User: My target is ferrous iron transport protein A from Cyanophyceae: MVLLSSVQPGTSGVITALATDDPAMINRLLALGISPGNRIYLEQRFPAYIIRMGQSRASLDQAIANTIYIQPS
My starting binder is a nanobody: QVQLVESGGGLVQAGGSLRLSCAASESSSSIILAGWFRQAPGPEREFVATIDWKRGRTYYRNSVKGRFTISRDNAKNTVYLQMNNMKPEDTAVYYCAALVPGRKGPPIAILYWGQGTQVTVSS

Predicted structure:
């Protein structure tokens, strides 16, 4: 598994784990739909991470992108 | 390794109440968060409510605030979801979930799922 912040735009994968044990950060990720088992697509890395999950898009800063492990597929 | 077992699902009329329970196999000291997700027809599981296992702070999806209450019993290693004033849009399979810290290396949270329990709200 690799961090979302380390992959190139156009990468799809499955979220495998969250790189944090802070309950507040975890709940922030969950509220965005970022939970293990969900598929994620990286649309853009710069100037912010733009991700797509199902029908939603979200903008992430690098600190948040560093909390998301994926298995590219 | 955490095993989660849900119970309490079923059929309820709109406006009614239902209480879900989820027993966890791992001790309360290893759980970061426990909570409930739900899946209506479709591929996505949506967040419903979580509770900070150690401190008891609760988090809710906006559409359930004021109607649903999450709680836990640390001695029984069990999390509960009290669902009041239920609506047809609450119909879903409800999954218990627990986030547990990884045992080594950088901070990591691993999510474990229960088997799911069907909740149906008739109009």
């Amino acid at each position: 598994m690799v961090l979302l912040s380390s992959v190139q735009p156009g990468t799809s994968g499955v979220i495998t784990a969250l790189a944090t044990d802070d309950p507040a950060m975890i709940n922030r990720l969950l509220a965005l739909g970022i939970s293990p088992g969900n598929r994620i697509y990286l649309e853009q890395r710069f100037p912010a991470y733009i991700i797509r999950m199902g029908q939603s898009r979200a903008s992430l800063d690098q600190a948040i992108a560093n909390t998301i492990y994926i298995q590219p597929s | 390794q955490v095993q989660l077992v849900e119970s309490g699902g079923g059929l309820v009329q709109a406006g009614g109440s239902l209480r879900l329970s989820c027993a966890a196999s791992e001790s309360s000291s290893s759980i970061i968060l426990a909570g409930w997700f739900r899946q209506a027809p479709g591929p996505e599981r949506e967040f419903v409510a979580t509770i900070d296992w150690k401190r008891g702070r609760t988090y809710y999806r906006n559409s359930v605030k004021g109607r649903f209450t999450i709680s836990r019993d640390n001695a029984k290693n069990t999390v509960y979801l009290q669902m009041n004033n239920m609506k047809p849009e609450d119909t879903a399979v409800y999954y218990c979930a627990a986030l547990v810290p990884g045992r080594k290396g950088p901070p990591i949270a691993i999510l474990y799922w229960g088997q799911g329990t069907q909740v149906t709200v008739s109009s």
How does it sit?

Expert: The binder's CDR3 runs along a target strand and loop, with Pro107 and Ala109 making backbone hydrogen bonds there. Its CDR1 and CDR2 meet the target helix carrying Pro23, Ile26 and Asn27. Numbering is sequential along each chain, not by an antibody scheme. All structures here are computed, so every binding effect is a prediction rather than a measurement.

User: Binder Pro107 packs against target Thr20 and Asp21 and hydrogen-bonds to Thr20's backbone. Does P107G weaken or strengthen the grip?

Expert: It is predicted to weaken it greatly, leaving no reliable pose. Glycine removes the ring and frees the backbone, which may unsettle CDR3 in this setting.

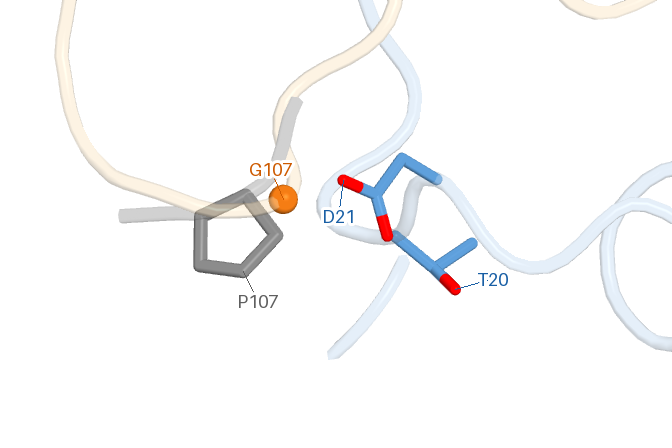
P107G beside target Thr20 and Asp21, with the old side chain gray, the new orange and target residues blue. The close-ups each come from a single predicted structure, whose polar contacts are dashed; the text goes by what most predictions agree on, which may be fewer bonds.

User: Rate S28T, I32L, K54S and P107G together for affinity. Besides Pro107, only binder Ile32 has steady contacts, with target Asp21, Pro23 and Ile26.

Expert: Strongly negative, most likely. No dependable pose emerges. P107G alone does the same, so this says little about the other substitutions.

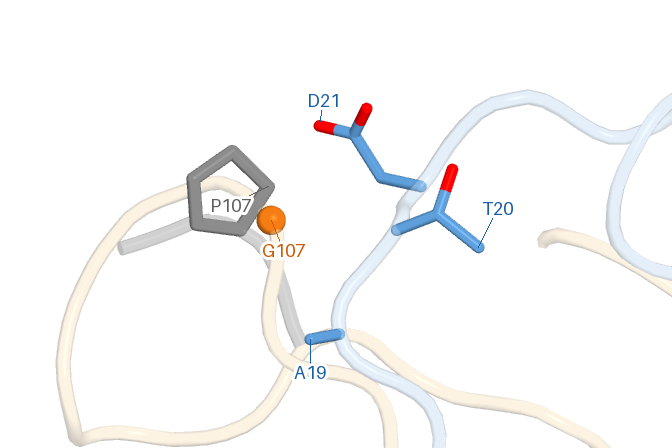
P107G with target Ala19, Thr20 and Asp21.

User: Is binding diminished with I32P, D52R, Y59R and L99H? Besides Ile32's contacts, binder Asp52 touches target Pro23, Tyr59 touches Asn27, and Leu99 touches Ile26.

Expert: No, predicted binding is about the same, and the starting design stays. Pro32 keeps only target Pro23, Arg52 meets Ala24, and Arg59 still touches Asn27. His99 retains Ile26 and hydrogen-bonds to Asp21's backbone. Gains and losses may cancel.

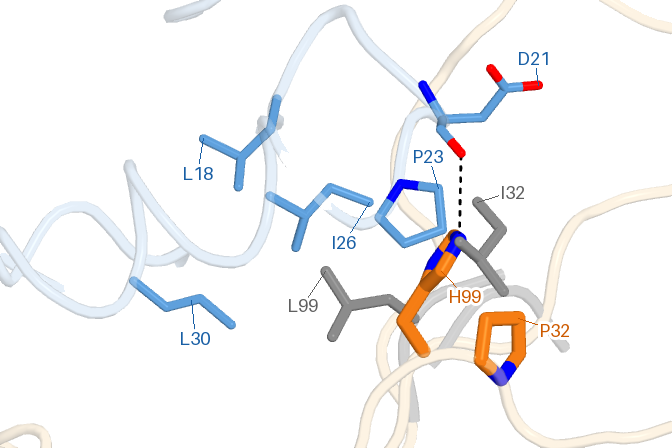
L99H and I32P with target Leu18, Asp21, Pro23, Ile26 and Leu30.

User: Do L33F, P107H and A109V weaken or strengthen the grip? Binder Leu33 rests on target Pro23 and Ile26, Pro107 on Thr20 and Asp21, and Ala109 bonds to the backbones of Leu18 and Thr20.

Expert: They weaken it sharply in the prediction, which finds no convincing placement. All three add bulk, so crowding is plausible.

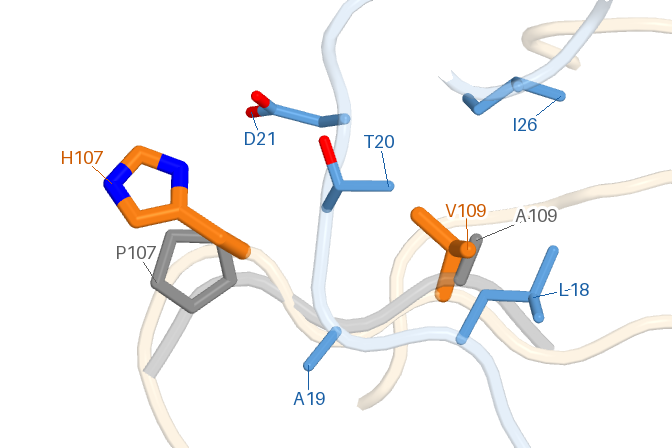
P107H and A109V with target Leu18 through Asp21, and Ile26.

User: Rate Y59M, P107W and I108Y. Alongside the Tyr59 and Pro107 contacts, binder Ile108 packs against target Ala17 and Tyr69.

Expert: Very negative, most likely, with no trustworthy pose. Two neighboring aromatic rings may disrupt CDR3's fit along the target backbone, though no substitution is isolated.

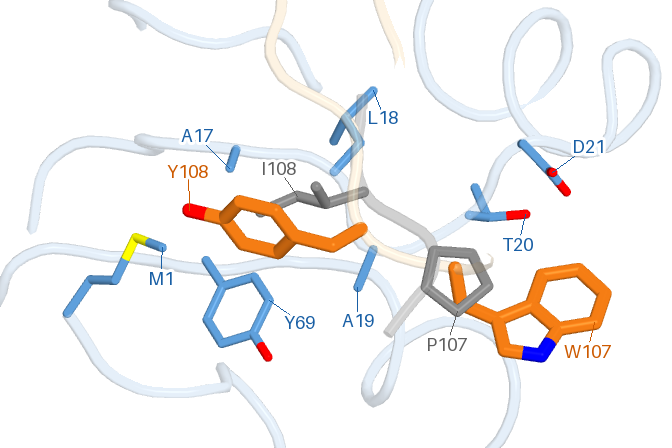
I108Y and P107W with target Met1, Ala17 through Asp21, and Tyr69.

User: Is binding diminished with P101R? Binder Pro101, in CDR3, has no steady target contact.

Expert: No; predicted binding is enhanced, and this becomes the working design. Arg101 packs against target Asp21 and forms a salt bridge with it. Its length and positive charge apparently exploit a carboxylate that proline cannot reach.

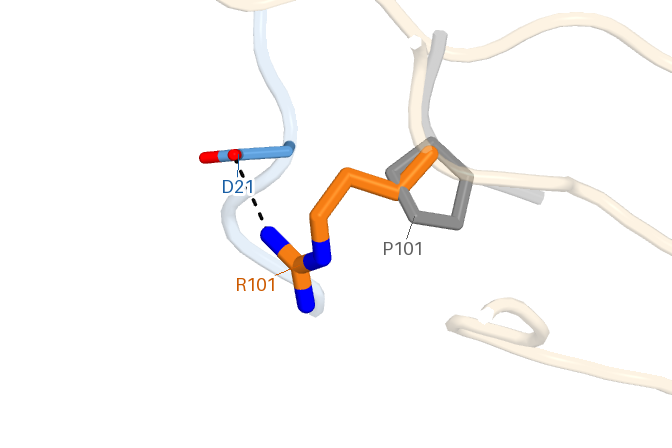
P101R with target Asp21.

User: Do I32L, G102I and P107G weaken or strengthen that design's grip? Binder Ile32 and Pro107 both touch target Asp21 and its neighbors, while Gly102 has no steady contact.

Expert: They are expected to weaken it severely, and the pose becomes uncertain. Moving a glycine within CDR3 could reshape the loop, and Arg101 does not rescue this combination.

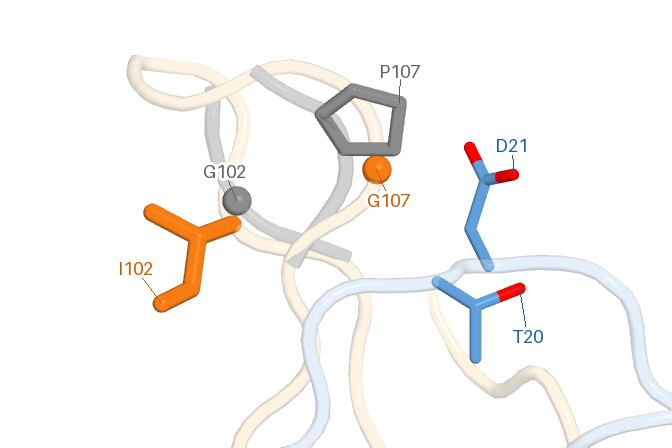
P107G and G102I with target Thr20 and Asp21.

User: Rate I32L, L33F, L99Y and P107I. Binder Ile32, Leu33 and Leu99 all touch target Ile26, and Pro107 lies on Thr20 and Asp21.

Expert: Heavily negative, most likely, without a credible pose. Two new aromatic rings may overfill the hydrophobic cluster around target Ile26.

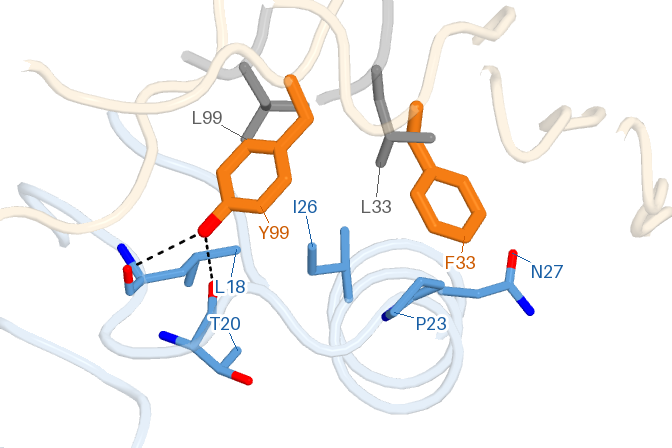
L33F and L99Y with target Leu18, Thr20, Pro23, Ile26 and Asn27.

User: Is binding diminished with L111K? Binder Leu111 packs against target Pro36.

Expert: No, it is essentially undiminished in the model, and the working design keeps leucine. Lys111 has no steady contact. Binder Ile32 also loses its contacts, while Tyr59 gains target Pro23 and Ala24, and Pro106 gains Asp21. A shifted pose may compensate.

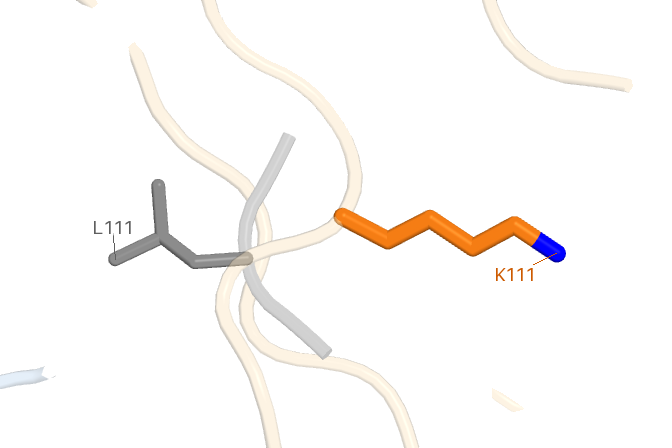
L111K, with the old binder laid onto the new pose and no target residue near enough to draw.

User: Do A34M, G105R, P107G and I110Y weaken or strengthen the grip? Of these binder residues, only Pro107 steadily touches the target, at Thr20 and Asp21.

Expert: They are predicted to strengthen it, and all four enter the working design. Gly107 keeps the backbone bond to target Thr20, and Tyr110 takes over Ala17 from binder Ile108. Met34 and Arg105 make no steady contact. Proline at 107 is therefore dispensable in this setting, perhaps because the new packing steadies the loop, but no substitution earns individual credit here.

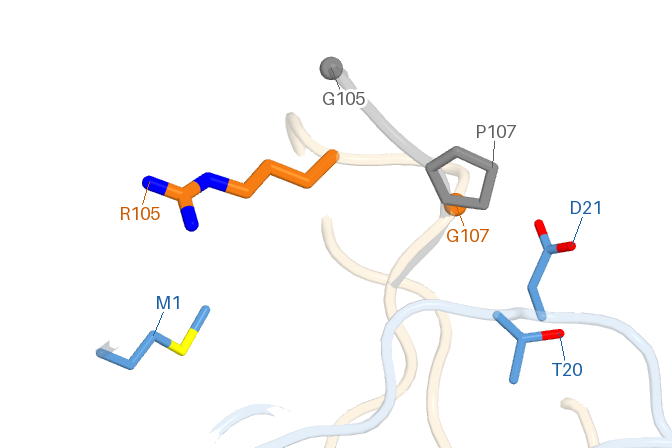
P107G and G105R with target Met1, Thr20 and Asp21.

User: Rate Y59M alone. Binder Tyr59 lies against target Asn27.

Expert: Negative, most likely. Met59 still touches target Asn27, so the contacts do not explain the loss. Tyrosine's flat ring may suit that amide better than a flexible thioether does.

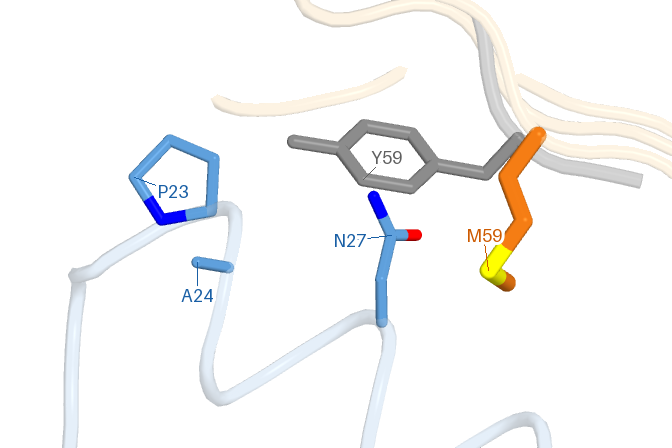
Y59M with target Pro23, Ala24 and Asn27.

User: Is binding diminished with Y59W, R105E and Y110I? Binder Tyr59 touches target Asn27, Tyr110 touches Ala17, and Arg105 has no steady partner.

Expert: Yes, predicted binding is greatly diminished. Trp59 touches target Pro23 and Asn27, Glu105 grazes Tyr69, and Ile110 loses steady contact. Lost packing, charge reversal or the larger ring could each contribute.

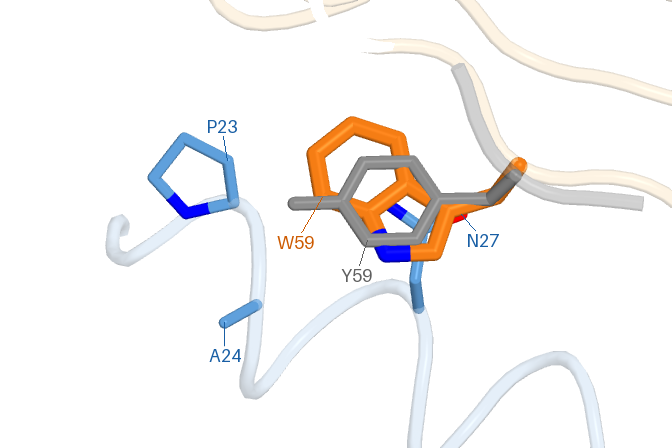
Y59W with target Pro23, Ala24 and Asn27.

User: Do T50Y, R105Y, P106Y and G107W weaken or strengthen the grip? Binder Thr50 hydrogen-bonds to target Asn27, Pro106 brushes Asp21, Gly107 bonds to Thr20's backbone, and Arg105 has no steady contact.

Expert: They weaken it drastically in the model, with no settled pose. Four added aromatic side chains probably crowd the interface.

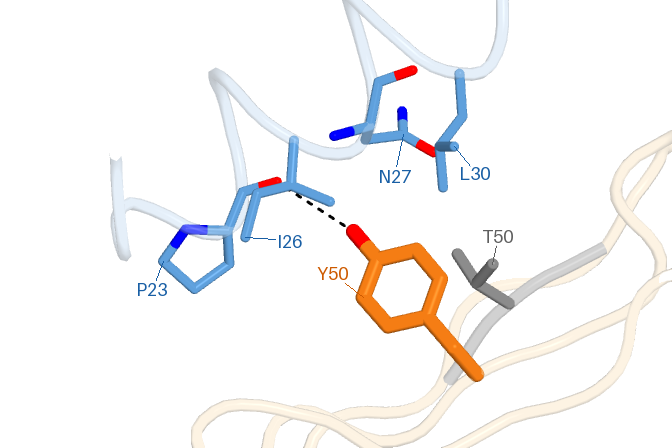
T50Y with target Pro23, Ile26, Asn27 and Leu30.

User: Rate S28T, S30G and L111I. The binder's two CDR1 serines lack steady contacts, and Leu111 touches target Pro36.

Expert: Positive, most likely, and all three join the working design. Ile111 keeps target Pro36, Thr28 and Gly30 make no steady contact, and binder Phe37 loses its contact with Ser35. These contacts leave the gain unexplained.

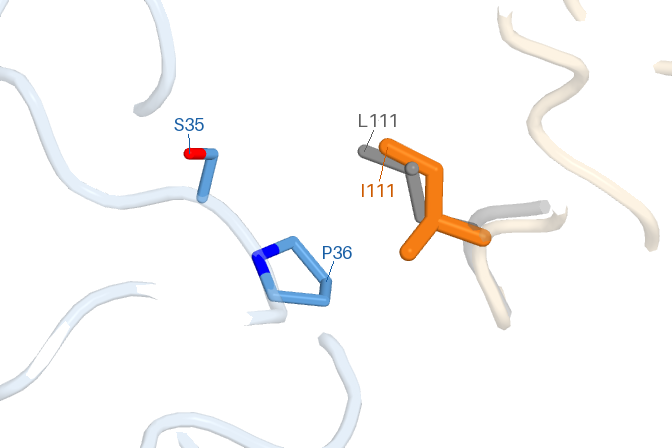
L111I with target Ser35 and Pro36.

User: Is binding diminished with T50L? Binder Thr50 hydrogen-bonds to target Asn27.

Expert: Yes, it is expected to be diminished. Leu50 only grazes target Leu30. It has no hydroxyl, so the loss probably comes from depriving Asn27's amide of a partner.

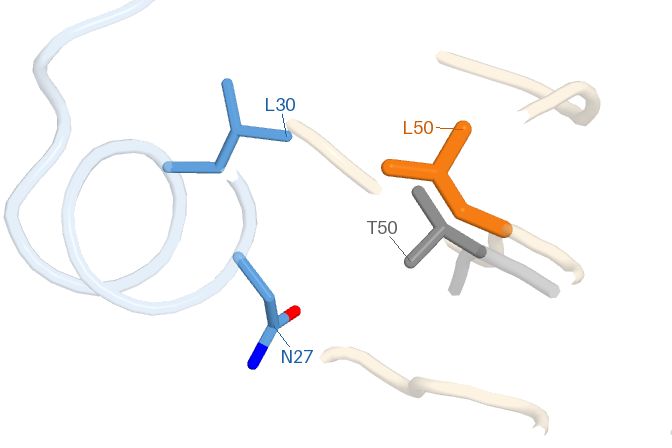
T50L with target Asn27 and Leu30.

User: Does L33F alone weaken or strengthen the grip? Binder Leu33 packs against target Pro23 and Ile26.

Expert: It is predicted to weaken it greatly. Phe33 keeps both contacts and binder Phe37 regains target Ser35, but binder Ile32 and Asp52 lose Pro23, and Thr50 loses its bond to Asn27. The larger ring seems to wedge its neighbors away from the helix.

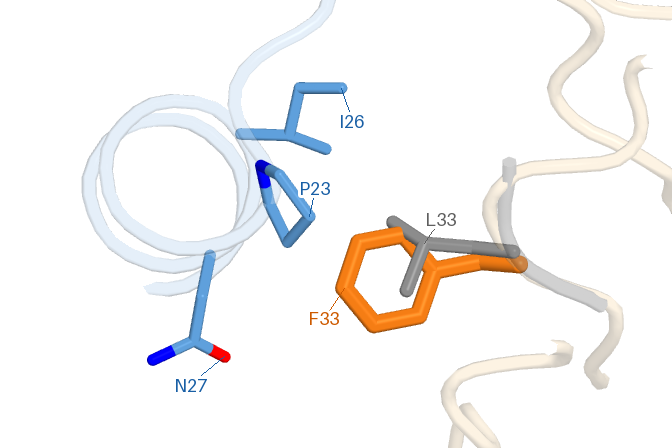
L33F with target Pro23, Ile26 and Asn27.

User: Rate Y110I alone. Binder Tyr110 now packs against target Met1 and Ala17.

Expert: Negative, most likely. Ile110 has no steady contact, and binder Leu99 loses target Ile26, although Ala109 regains a backbone bond to Thr20. Tyrosine's reach appears useful here, suggesting it contributes to the earlier joint gain.

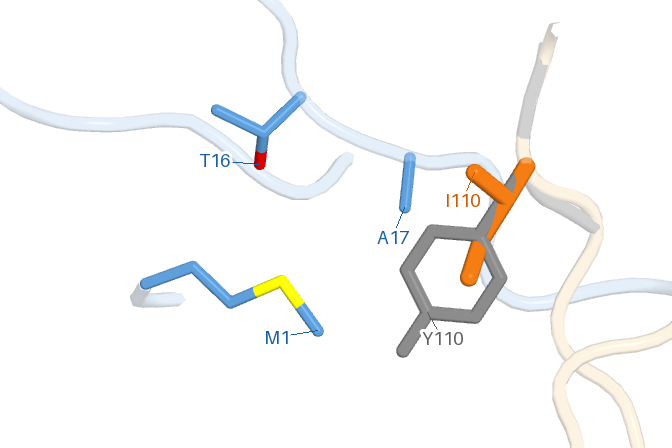
Y110I with target Met1, Thr16 and Ala17.

User: Which design comes out best?

Expert: The one carrying S28T, S30G, A34M, P101R, G105R, P107G, I110Y and L111I, with a confidently modeled interface and far better predicted binding than the start: QVQLVESGGGLVQAGGSLRLSCAASESTSGIILMGWFRQAPGPEREFVATIDWKRGRTYYRNSVKGRFTISRDNAKNTVYLQMNNMKPEDTAVYYCAALVRGRKRPGIAYIYWGQGTQVTVSS

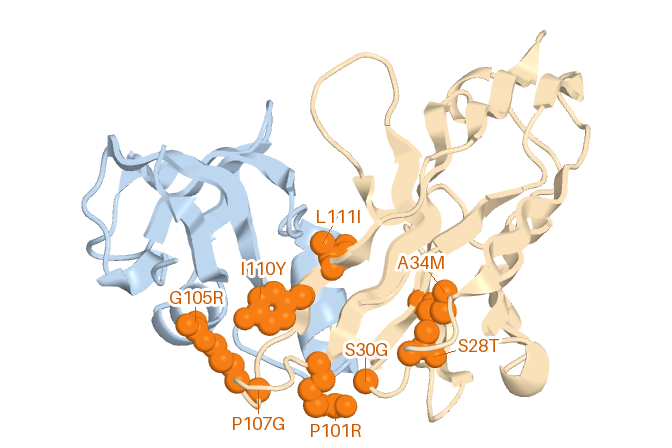
The final complex, with the target pale blue, the binder pale orange and side chains differing from the start as orange spheres.

User: What does this target want from a binder?

Expert: The predictions favor compact hydrophobic side chains against target Pro23 and Ile26, supplied by binder Ile32, Leu33 and Leu99. Target Asn27 suits a small hydrogen-bonding partner at binder position 50 and tyrosine at 59. The binder's framework adds Phe37 and Phe47 against target Leu30, and hydrogen bonds from Glu44 and Arg45 to Asn38.

In CDR3, they favor backbone pairing of binder 107 and 109 with target Thr20 and Leu18, Arg101 opposite Asp21, and Tyr110 across Met1 and Ala17. Binder Ile108 covers target Tyr69, while position 111, beside Pro36, is more forgiving.

They argue against phenylalanine at binder position 33, leucine at 50, methionine at 59 and isoleucine at 110. Bulky residues at 107 appear only in poorly faring combinations, and glycine there depends on the surrounding sequence.